Designing a Minibinder for a SurA N-terminal Domain-containing Protein

How does a binder grip a surface where greasy side chains, exposed backbone and charges of both signs lie side by side? Covering nonpolar groups tends to help, but polar groups stripped of water need new partners. A site on a bacterial SurA N-terminal domain-containing protein poses this problem to a 94-residue helical minibinder.

Target sequence: MARRGRVMFVGAALVLSLGARQAPPTGDLVDRVLAVAARQIVMLSDVRAFLELGLVEPPALGDPVAYTLTTLIERQLVLDEVGRYVVQEPSRGDVDTRLGKVIDHVGGERALAAVLPGVGFTVDDLRRVLQDDLRIERYLARRFPGARRPTEEELSDYVREHPDEFRTDGRRQTREDVLQAALDRLTQQFRQESIDDWVTSLTLRADVFRVP

Starting binder: MLEAFRDELEAEFLAFGLDDDEFEEVFEFFEDLVEDDDLDEDEAVARFRKALVKVLNRRFKKLGRRGRKHRKNFRRLLILAERYIRELKRERRR

The predicted pose of the binder on its target:
């Protein structure tokens, strides 16, 4: 399956556990380098942190560790490219707003304080991740402000292929409203495809070492 | 320039807690890569990075719990090694 780049690295981890589980002992936990990308290190603890903090949403099928490793490698290549340009740094307030969303996701400040040491992060480590996410978002907004305009045929095909998104049963929708919604959705899809193609191009020429 | 890299690599190995035998093996491999005139800069960097990661991951096994605290030192070593390999290779070709 083709690799997709991510505009945001926020997601939810669903843990189905009915038994009482203690936090894993920390004494003999082994961290290790999983990859080197653009002179940066991706460690097992980075992968664990993104999964536990909901910063990545792996698909239901497959290996969530392998998925997250690939996502983190791609993220680092994007950050390396972003770092070649002057970008206005996110404010402390912008980072704090994003941190509030992570806190809400994990279930509150006490939950965050419990999770972070288990994955080897400080709050400052998390803040740096969120600041980097914001830097990526700002760069992508400047580089990909829009997409090509869909043709009228593409809009019609999209509406026909997604009838549940454009239901008119007993509800008033004009053809203009339906076409505008389709335009918005298809334009966003084209933008995401352009971003994904760009990330793929970074990986094709990337200086990446994956540890076997 | 070679002596400067030797000193910096040795200092970082001490920070990682790697022993003198590990340092000497890694530094000798670095020299071999630089002195191989048929090996270009990018391949030399890639091979040294692979060797360094292997040594570091053996050290993480011995640490037992907290490899992450050495992350900054390892990143510094990668940057230094790449810079010095490229500089030394360019000097040899003049």
């Amino acid at each position: 399956m083709a690799r997709r780049g991510r505009v945001m690295f926020v997601g939810a981890a669903l843990v189905l556990s009915l038994g009482a589980r203690q936090a894993p002992p920390t004494g003999d936990l082994v961290d290790r380098v999983l990859a080197v990308a653009a002179r940066q290190i991706v460690m097992l603890s980075d992968v664990r942190a993104f999964l536990e903090l909901g910063l990545v949403e792996p698909p239901a099928l497959g290996d969530p560790v392998a998925y997250t490793l690939t996502t983190l490698i791609e993220r680092q290549l994007v950050l390396d490219e972003v770092g070649r340009y002057v970008v206005q740094e996110p404010s402390r307030g912008d980072v704090d707003t994003r941190l509030g969303k992570v806190i809400d996701h994990v279930g509150g400040e006490r939950a965050l304080a419990a999770v972070l040491p288990g994955v080897g992060f400080t709050v400052d480590d998390l803040r740096r991740v969120l600041q980097d996410d914001l830097r990526i978002e700002r760069y992508l907004a400047r580089r990909f402000p829009g997409a090509r305009r869909p043709t009228e045929e593409e809009l019609s095909d999209y509406v026909r292929e997604h009838p549940d998104e454009f239901r008119t049963d007993g509800r008033r929708q004009t053809r203009e409203d339906v076409l505008q919604a389709a335009l918005d959705r298809l334009t966003q899809q084209f933008r995401q495809e352009s971003i994904d193609d760009w990330v793929t191009s970074l990986t094709l020429r990337a200086d990446v070492f994956r540890v076997p | 320039m070679l002596e400067a890299f030797r000193d910096e690599l040795e200092a970082e190995f001490l920070a990682f807690g790697l022993d003198d035998d590990e340092f000497e093996e890694v530094f000798e491999f670095f020299e071999d890569l630089v002195e191989d005139d048929d090996l270009d800069e990018d391949e030399a960097v890639a091979r040294f990075r692979k060797a360094l990661v292997k040594v570091l991951n053996r050290r993480f096994k011995k640490l037992g719990r907290r490899g992450r605290k050495h992350r900054k030192n390892f990143r510094r070593l990668l940057i230094l090694a790449e810079r010095y390999i490229r500089e030394l290779k360019r000097e040899r070709r003049r």

All structures and binding effects here are model predictions, not experimental findings. Each round mutates the baseline, the best design so far.

True or false: Val53Phe, Gly64Tyr and Arg75Asn would boost the binder's affinity. Prediction: false; affinity drops sharply, and the starting design remains the baseline.

Originally, binder Val53 rests on target Val33 and Phe209, Gly64 grazes target Leu29 and Val30, and Arg75 hydrogen-bonds to target Gln40 and the Arg39 backbone. The variant cannot be placed reliably. Its new rings may crowd the interface, but no single mutation can be blamed.

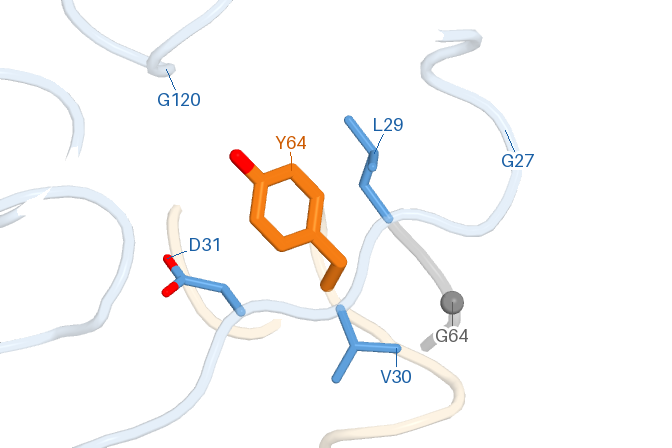
Gly64Tyr overlaid on the earlier pose near target Leu29, Val30 and Asp31, with the old residue gray, the new orange and the target's residues blue. The close-ups each come from a single predicted structure, whose polar contacts are dashed; the description keeps to bonds found in a majority of the models.

Do Arg65Leu and Ile79Ala make this a better binder? Prediction: yes, they do, and both enter the baseline.

On the binder's fourth helix, Arg65 only brushes target Leu29, whereas leucine nestles against Leu29, Asp31, Val119 and Gly120. Farther along, Ala79 gives up most of isoleucine's contact with target Arg39. A nonpolar side chain fitting between these largely nonpolar loops plausibly explains the gain, though the mutations are not tested separately.

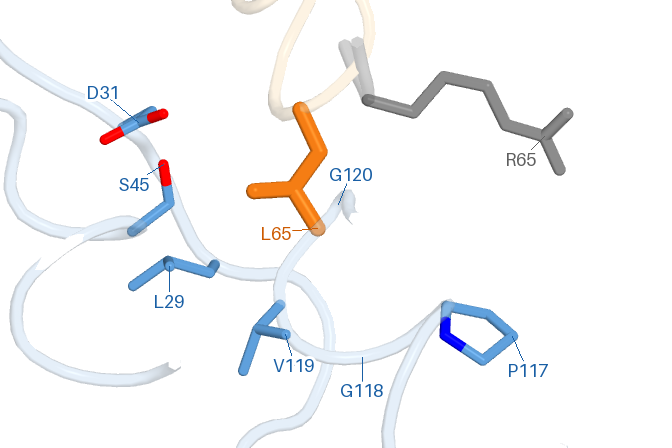
Arg65Leu among target Leu29, Asp31, Val119 and Gly120, with the old binder overlaid on the new pose.

Is binding impaired by Arg49Tyr, Lys54Glu and Arg58Glu? Prediction: yes, severely, so the baseline stands.

Binder Arg49, on the third helix, lies against target Val36 and Phe209 and forms a salt bridge with Asp207. Tyrosine touches Val36 and Arg39 but loses the other partners. Positions 54 and 58 have no stable target contact before or after. The lost bridge, the swing toward negative charge, or both could be responsible.

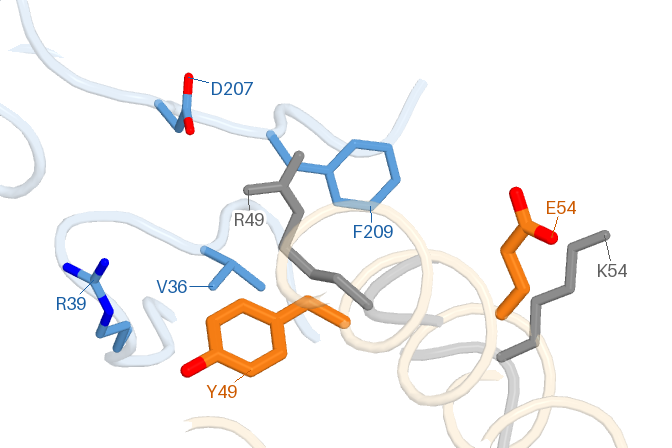
Arg49Tyr and Lys54Glu, shown with target Val36, Arg39, Asp207 and Phe209.

What would you expect from Leu56Ile, Asn57Asp and Arg75Asn? Prediction: expect stronger binding. All three are carried forward.

Binder Asp57 keeps asparagine's hydrogen bond to the target's Val33 backbone and adds a salt bridge with Arg32. Where Arg75 now only leans on target Arg39 and Gln40, the shorter Asn75 hydrogen-bonds to Gln40 and the Ile41 backbone. Ile56 largely withdraws from target Val33 and Ile41, so better polar pairing seems the likelier benefit. Evidently Arg75Asn, also present in round one, need not be harmful.

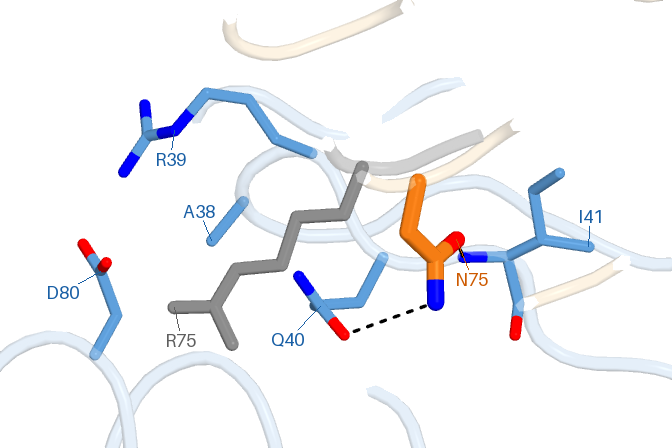
Arg75Asn beside target Arg39, Gln40 and Ile41.

True or false: Lys54Glu, Arg58Glu and Lys62Glu would raise affinity. Prediction: false; affinity stays about level, and the baseline is kept.

None of these third-helix positions steadily touches the target beforehand, and afterward Glu58 and Glu62 merely skim target Leu18 and Pro24. Reversing these peripheral charges appears tolerable on this baseline.

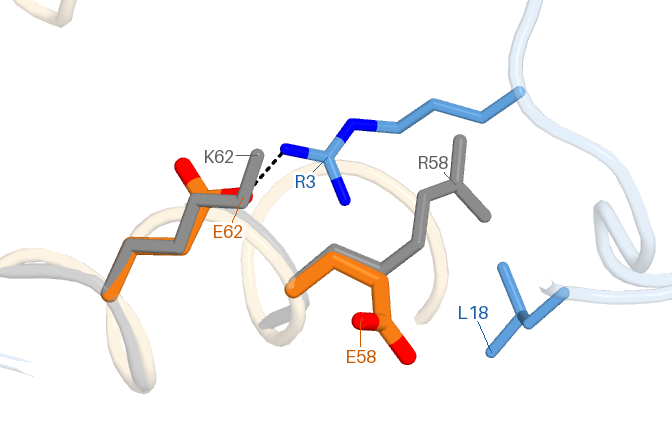
Lys62Glu and Arg58Glu with target Arg3 and Leu18, the old binder overlaid on the new pose.

Do Phe30Thr and Lys62Glu make a better binder? Prediction: no, a worse one, and neither is kept.

Neither position holds the target before or after, so the contacts do not explain the loss. Swapping a large ring for a small, branched threonine might destabilize the binder's second helix.

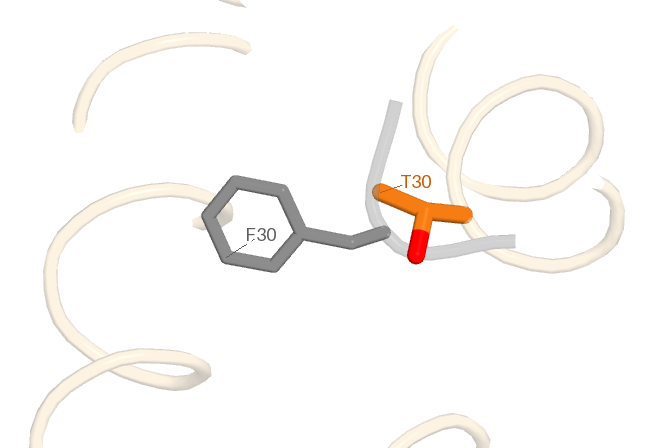
Phe30Thr, with no target residue near enough to draw.

Is binding impaired by Arg59Val, Phe60Leu and Lys62Glu? Prediction: no, it is roughly preserved, and the baseline stays.

Binder Phe60 covers target Val33 and Met43. Leucine keeps Met43 and trades Val33 for Asp31 and Arg32, while binder Ile56 picks up Val33. Positions 59 and 62 remain off the interface. An aromatic ring therefore seems optional at 60.

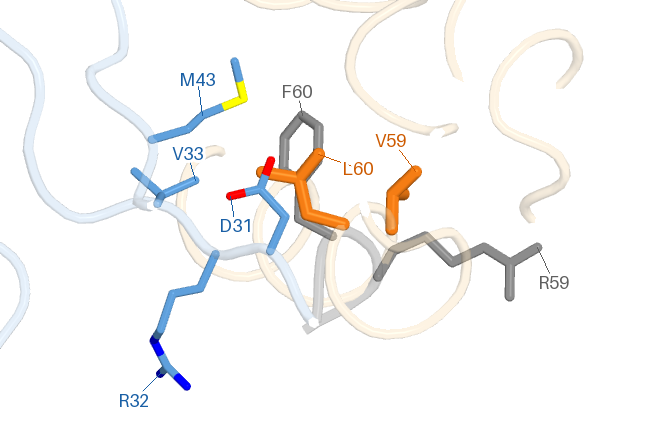
Phe60Leu and Arg59Val with target Asp31, Arg32, Val33 and Met43.

What would you expect if Glu22Tyr and Arg83Asp were applied? Prediction: expect roughly unchanged binding. Neither is adopted.

Binder position 22 stays clear of the target. Position 83, previously unengaged, gains a salt bridge to target Arg39, but binder Asp57 loses its bridge to target Arg32. The two effects may cancel, a reason to inspect the whole interface whenever a new charge pair appears.

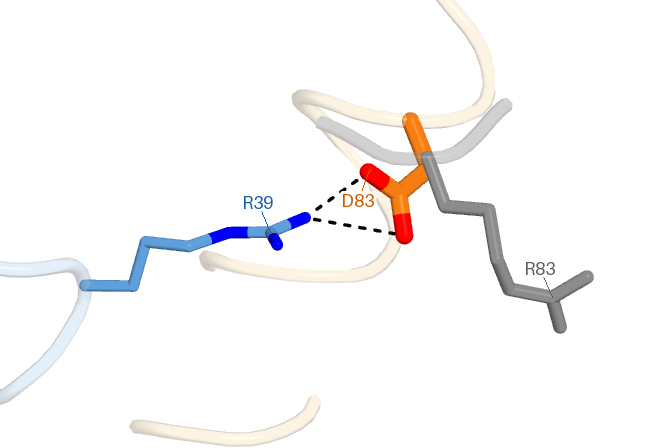
Arg83Asp beside target Arg39.

True or false: Arg49Tyr, Lys62Glu and Arg83Asp would boost affinity. Prediction: false; affinity holds about level, leaving the baseline in place.

Binder Tyr49 gives up the bridge to target Asp207 but this time retains both Val36 and Phe209. Asp83 again pairs with target Arg39, perhaps compensating, and position 62 stays unengaged. Losing the Asp207 bridge is thus not always costly, and round three's drop may reflect its particular combination or its earlier baseline.

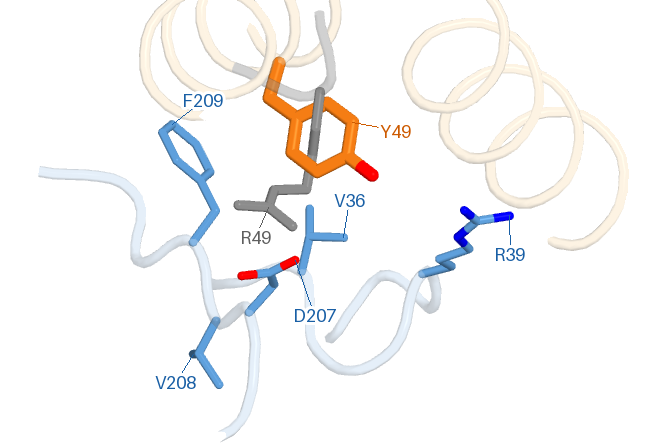
Arg49Tyr near target Val36, Asp207 and Phe209.

Do Lys50Arg, Arg68Glu and Leu78Val improve this binder? Prediction: no, they make it far worse and are discarded.

Binder Arg68 bridges to target Asp46, hydrogen-bonds to Ser45 and the Gly120 backbone, and rests on Phe121. Glutamate instead puts a negative charge near target Asp46 and Asp125, where repulsion is likely. Val78 loses leucine's hold on target Val36, Arg39 and Ile41. Arg50 stays on target Phe209 and gains a bridge to Asp207, but binder Arg49 loses its own.

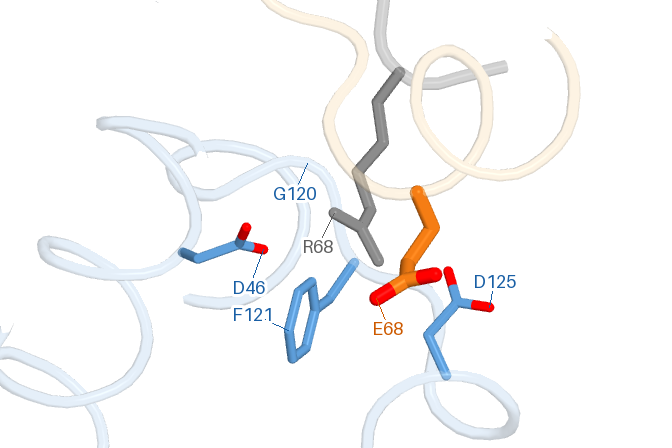
Arg68Glu near target Asp46, Phe121 and Asp125, with the old binder overlaid on the new pose.

Is binding impaired by Gly64Leu, Arg68Met and Glu82Tyr? Prediction: yes, greatly, and the baseline is unchanged.

No dependable pose emerges, so only the old contacts can guide us. Methionine cannot reproduce binder Arg68's polar network, tyrosine lacks the charge that pairs Glu82 with target Arg39, and leucine adds bulk where the binder's loop skirts target Leu29, Val30 and Asp31. Any of these could contribute.

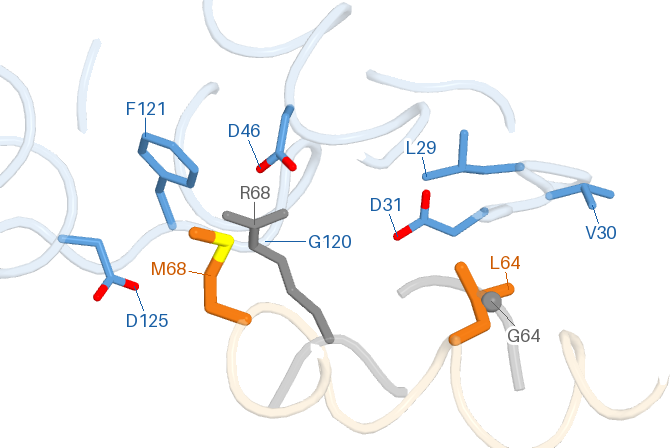
Arg68Met and Gly64Leu with target Leu29, Val30, Asp46 and Phe121.

What would you expect from Leu65Met and Arg68Lys? Prediction: expect weaker binding, so both are dropped.

Binder Met65 keeps target Leu29, Asp31 and Val119 but exchanges Gly118 and Gly120 for Thr26 and Ser45. Lys68 still reaches target Ser45 and Asp46, while its backbone partner shifts from Gly120 to Val119. Such similar contacts offer no clear explanation. Leucine's branching or arginine's broad, flat tip may simply fit better.

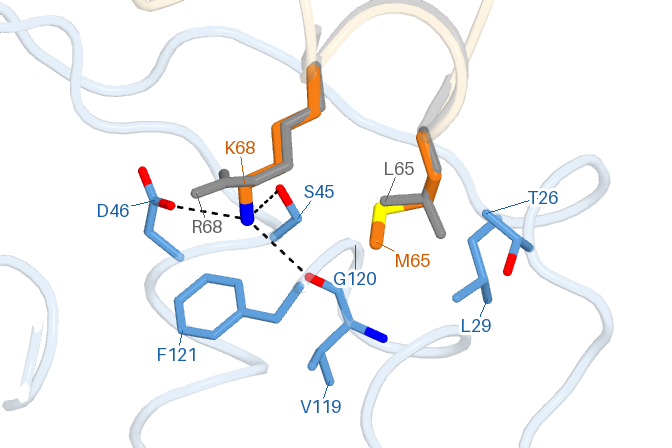
Leu65Met and Arg68Lys among target Leu29, Ser45, Asp46 and Val119.

True or false: Arg49Lys and Gly64Leu would increase affinity. Prediction: false; affinity falls steeply, and the baseline holds.

The variant has no trustworthy placement, so whether lysine can inherit Arg49's contacts with target Val36, Asp207 and Phe209 is unknown. It does preserve the charge, and suspicion falls more on binder position 64, where every replacement so far accompanies a large loss.

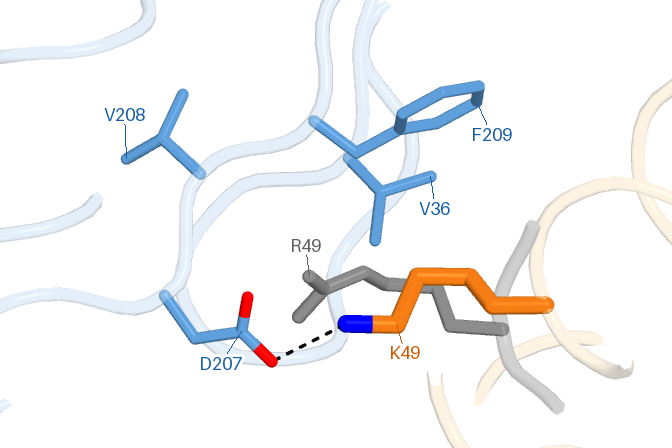
Arg49Lys with target Val36, Asp207 and Phe209.

Do Lys61Arg, Gly64Lys and Glu82Phe make a better binder? Prediction: no, a much worse one, and none is retained.

Binder Arg61, like lysine, sits against the target's positive Arg32. Lys64 presses on target Asp28 and Val30, where glycine made only glancing contact with that loop. Phe82 touches target Arg39 without the salt bridge, and binder Leu78 slips off target Val36 and Ile41. Glycine may permit a loop shape that larger residues resist, although the lost bridge could also matter.

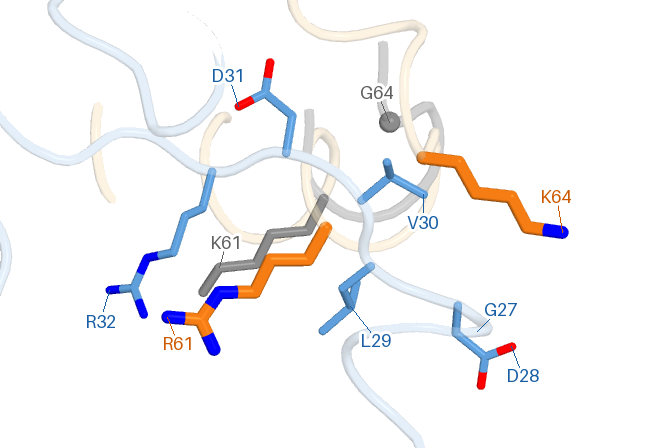
Lys61Arg and Gly64Lys near target Asp28, Val30 and Arg32.

Is binding impaired by Arg49Leu and Asp57Gln? Prediction: yes, it is, and the baseline remains.

Binder Leu49 loses target Val36 and Asp207 and scarcely reaches Phe209. Gln57 keeps the hydrogen bond to the target's Val33 backbone but meets Arg32 without a complementary charge. Losing salt bridges and packing together probably explains the decline.

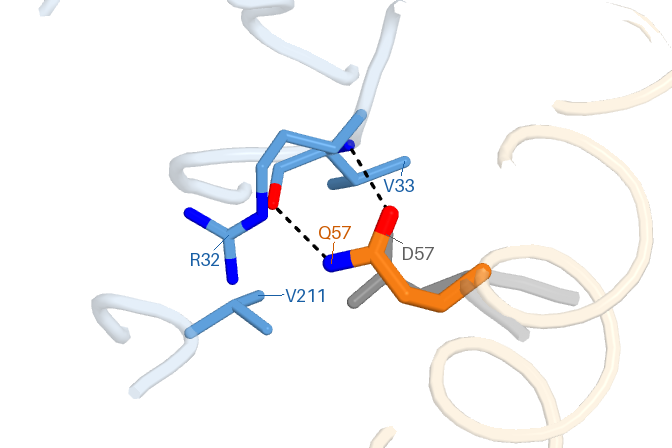
Asp57Gln beside target Arg32, Val33 and Val211.

The best design overall comes from round four. It carries Leu56Ile, Asn57Asp, Arg65Leu, Arg75Asn and Ile79Ala, and is predicted to bind far better than the start.

Final binder: MLEAFRDELEAEFLAFGLDDDEFEEVFEFFEDLVEDDDLDEDEAVARFRKALVKVIDRRFKKLGLRGRKHRKNFNRLLALAERYIRELKRERRR

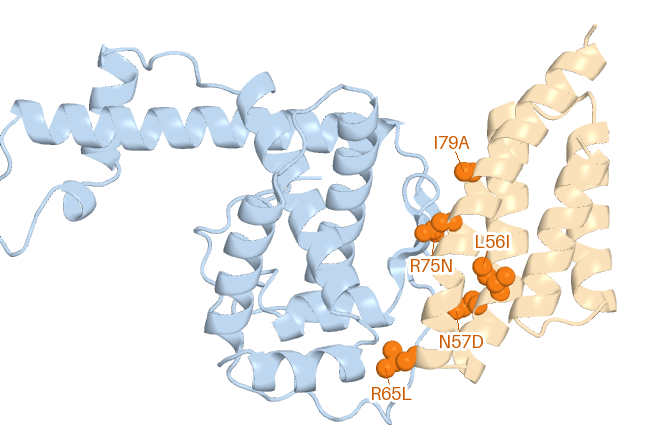
The final complex, with the target pale blue, the binder pale orange and the mutated side chains as orange spheres.

For this target, the predictions favor nonpolar packing interleaved with matched polar groups along the binder's third and fourth helices. The packing comes from binder Val53 on target Val33 and Phe209, phenylalanine or leucine at 60 on target Met43, Leu65 between target Leu29 and Val119, and Leu78 on target Val36 and Ile41.

Among polar residues, they favor binder Arg68 at target Ser45 and Asp46, acidic Asp57 and Glu82 facing target Arg32 and Arg39, and Arg71 and Asn75 hydrogen-bonding to the target's Ile41 backbone. Binder position 49 suits a side chain that spans target Val36 and Phe209, with arginine also pairing with Asp207.

Because the mutations come in groups, these individual preferences are inferences. On that footing, the predictions argue against replacing the binder's Gly64 or Arg68, shortening Leu78, removing the charges at 49 and 57 together, or assuming that a residue away from the interface, such as Phe30, is free to change.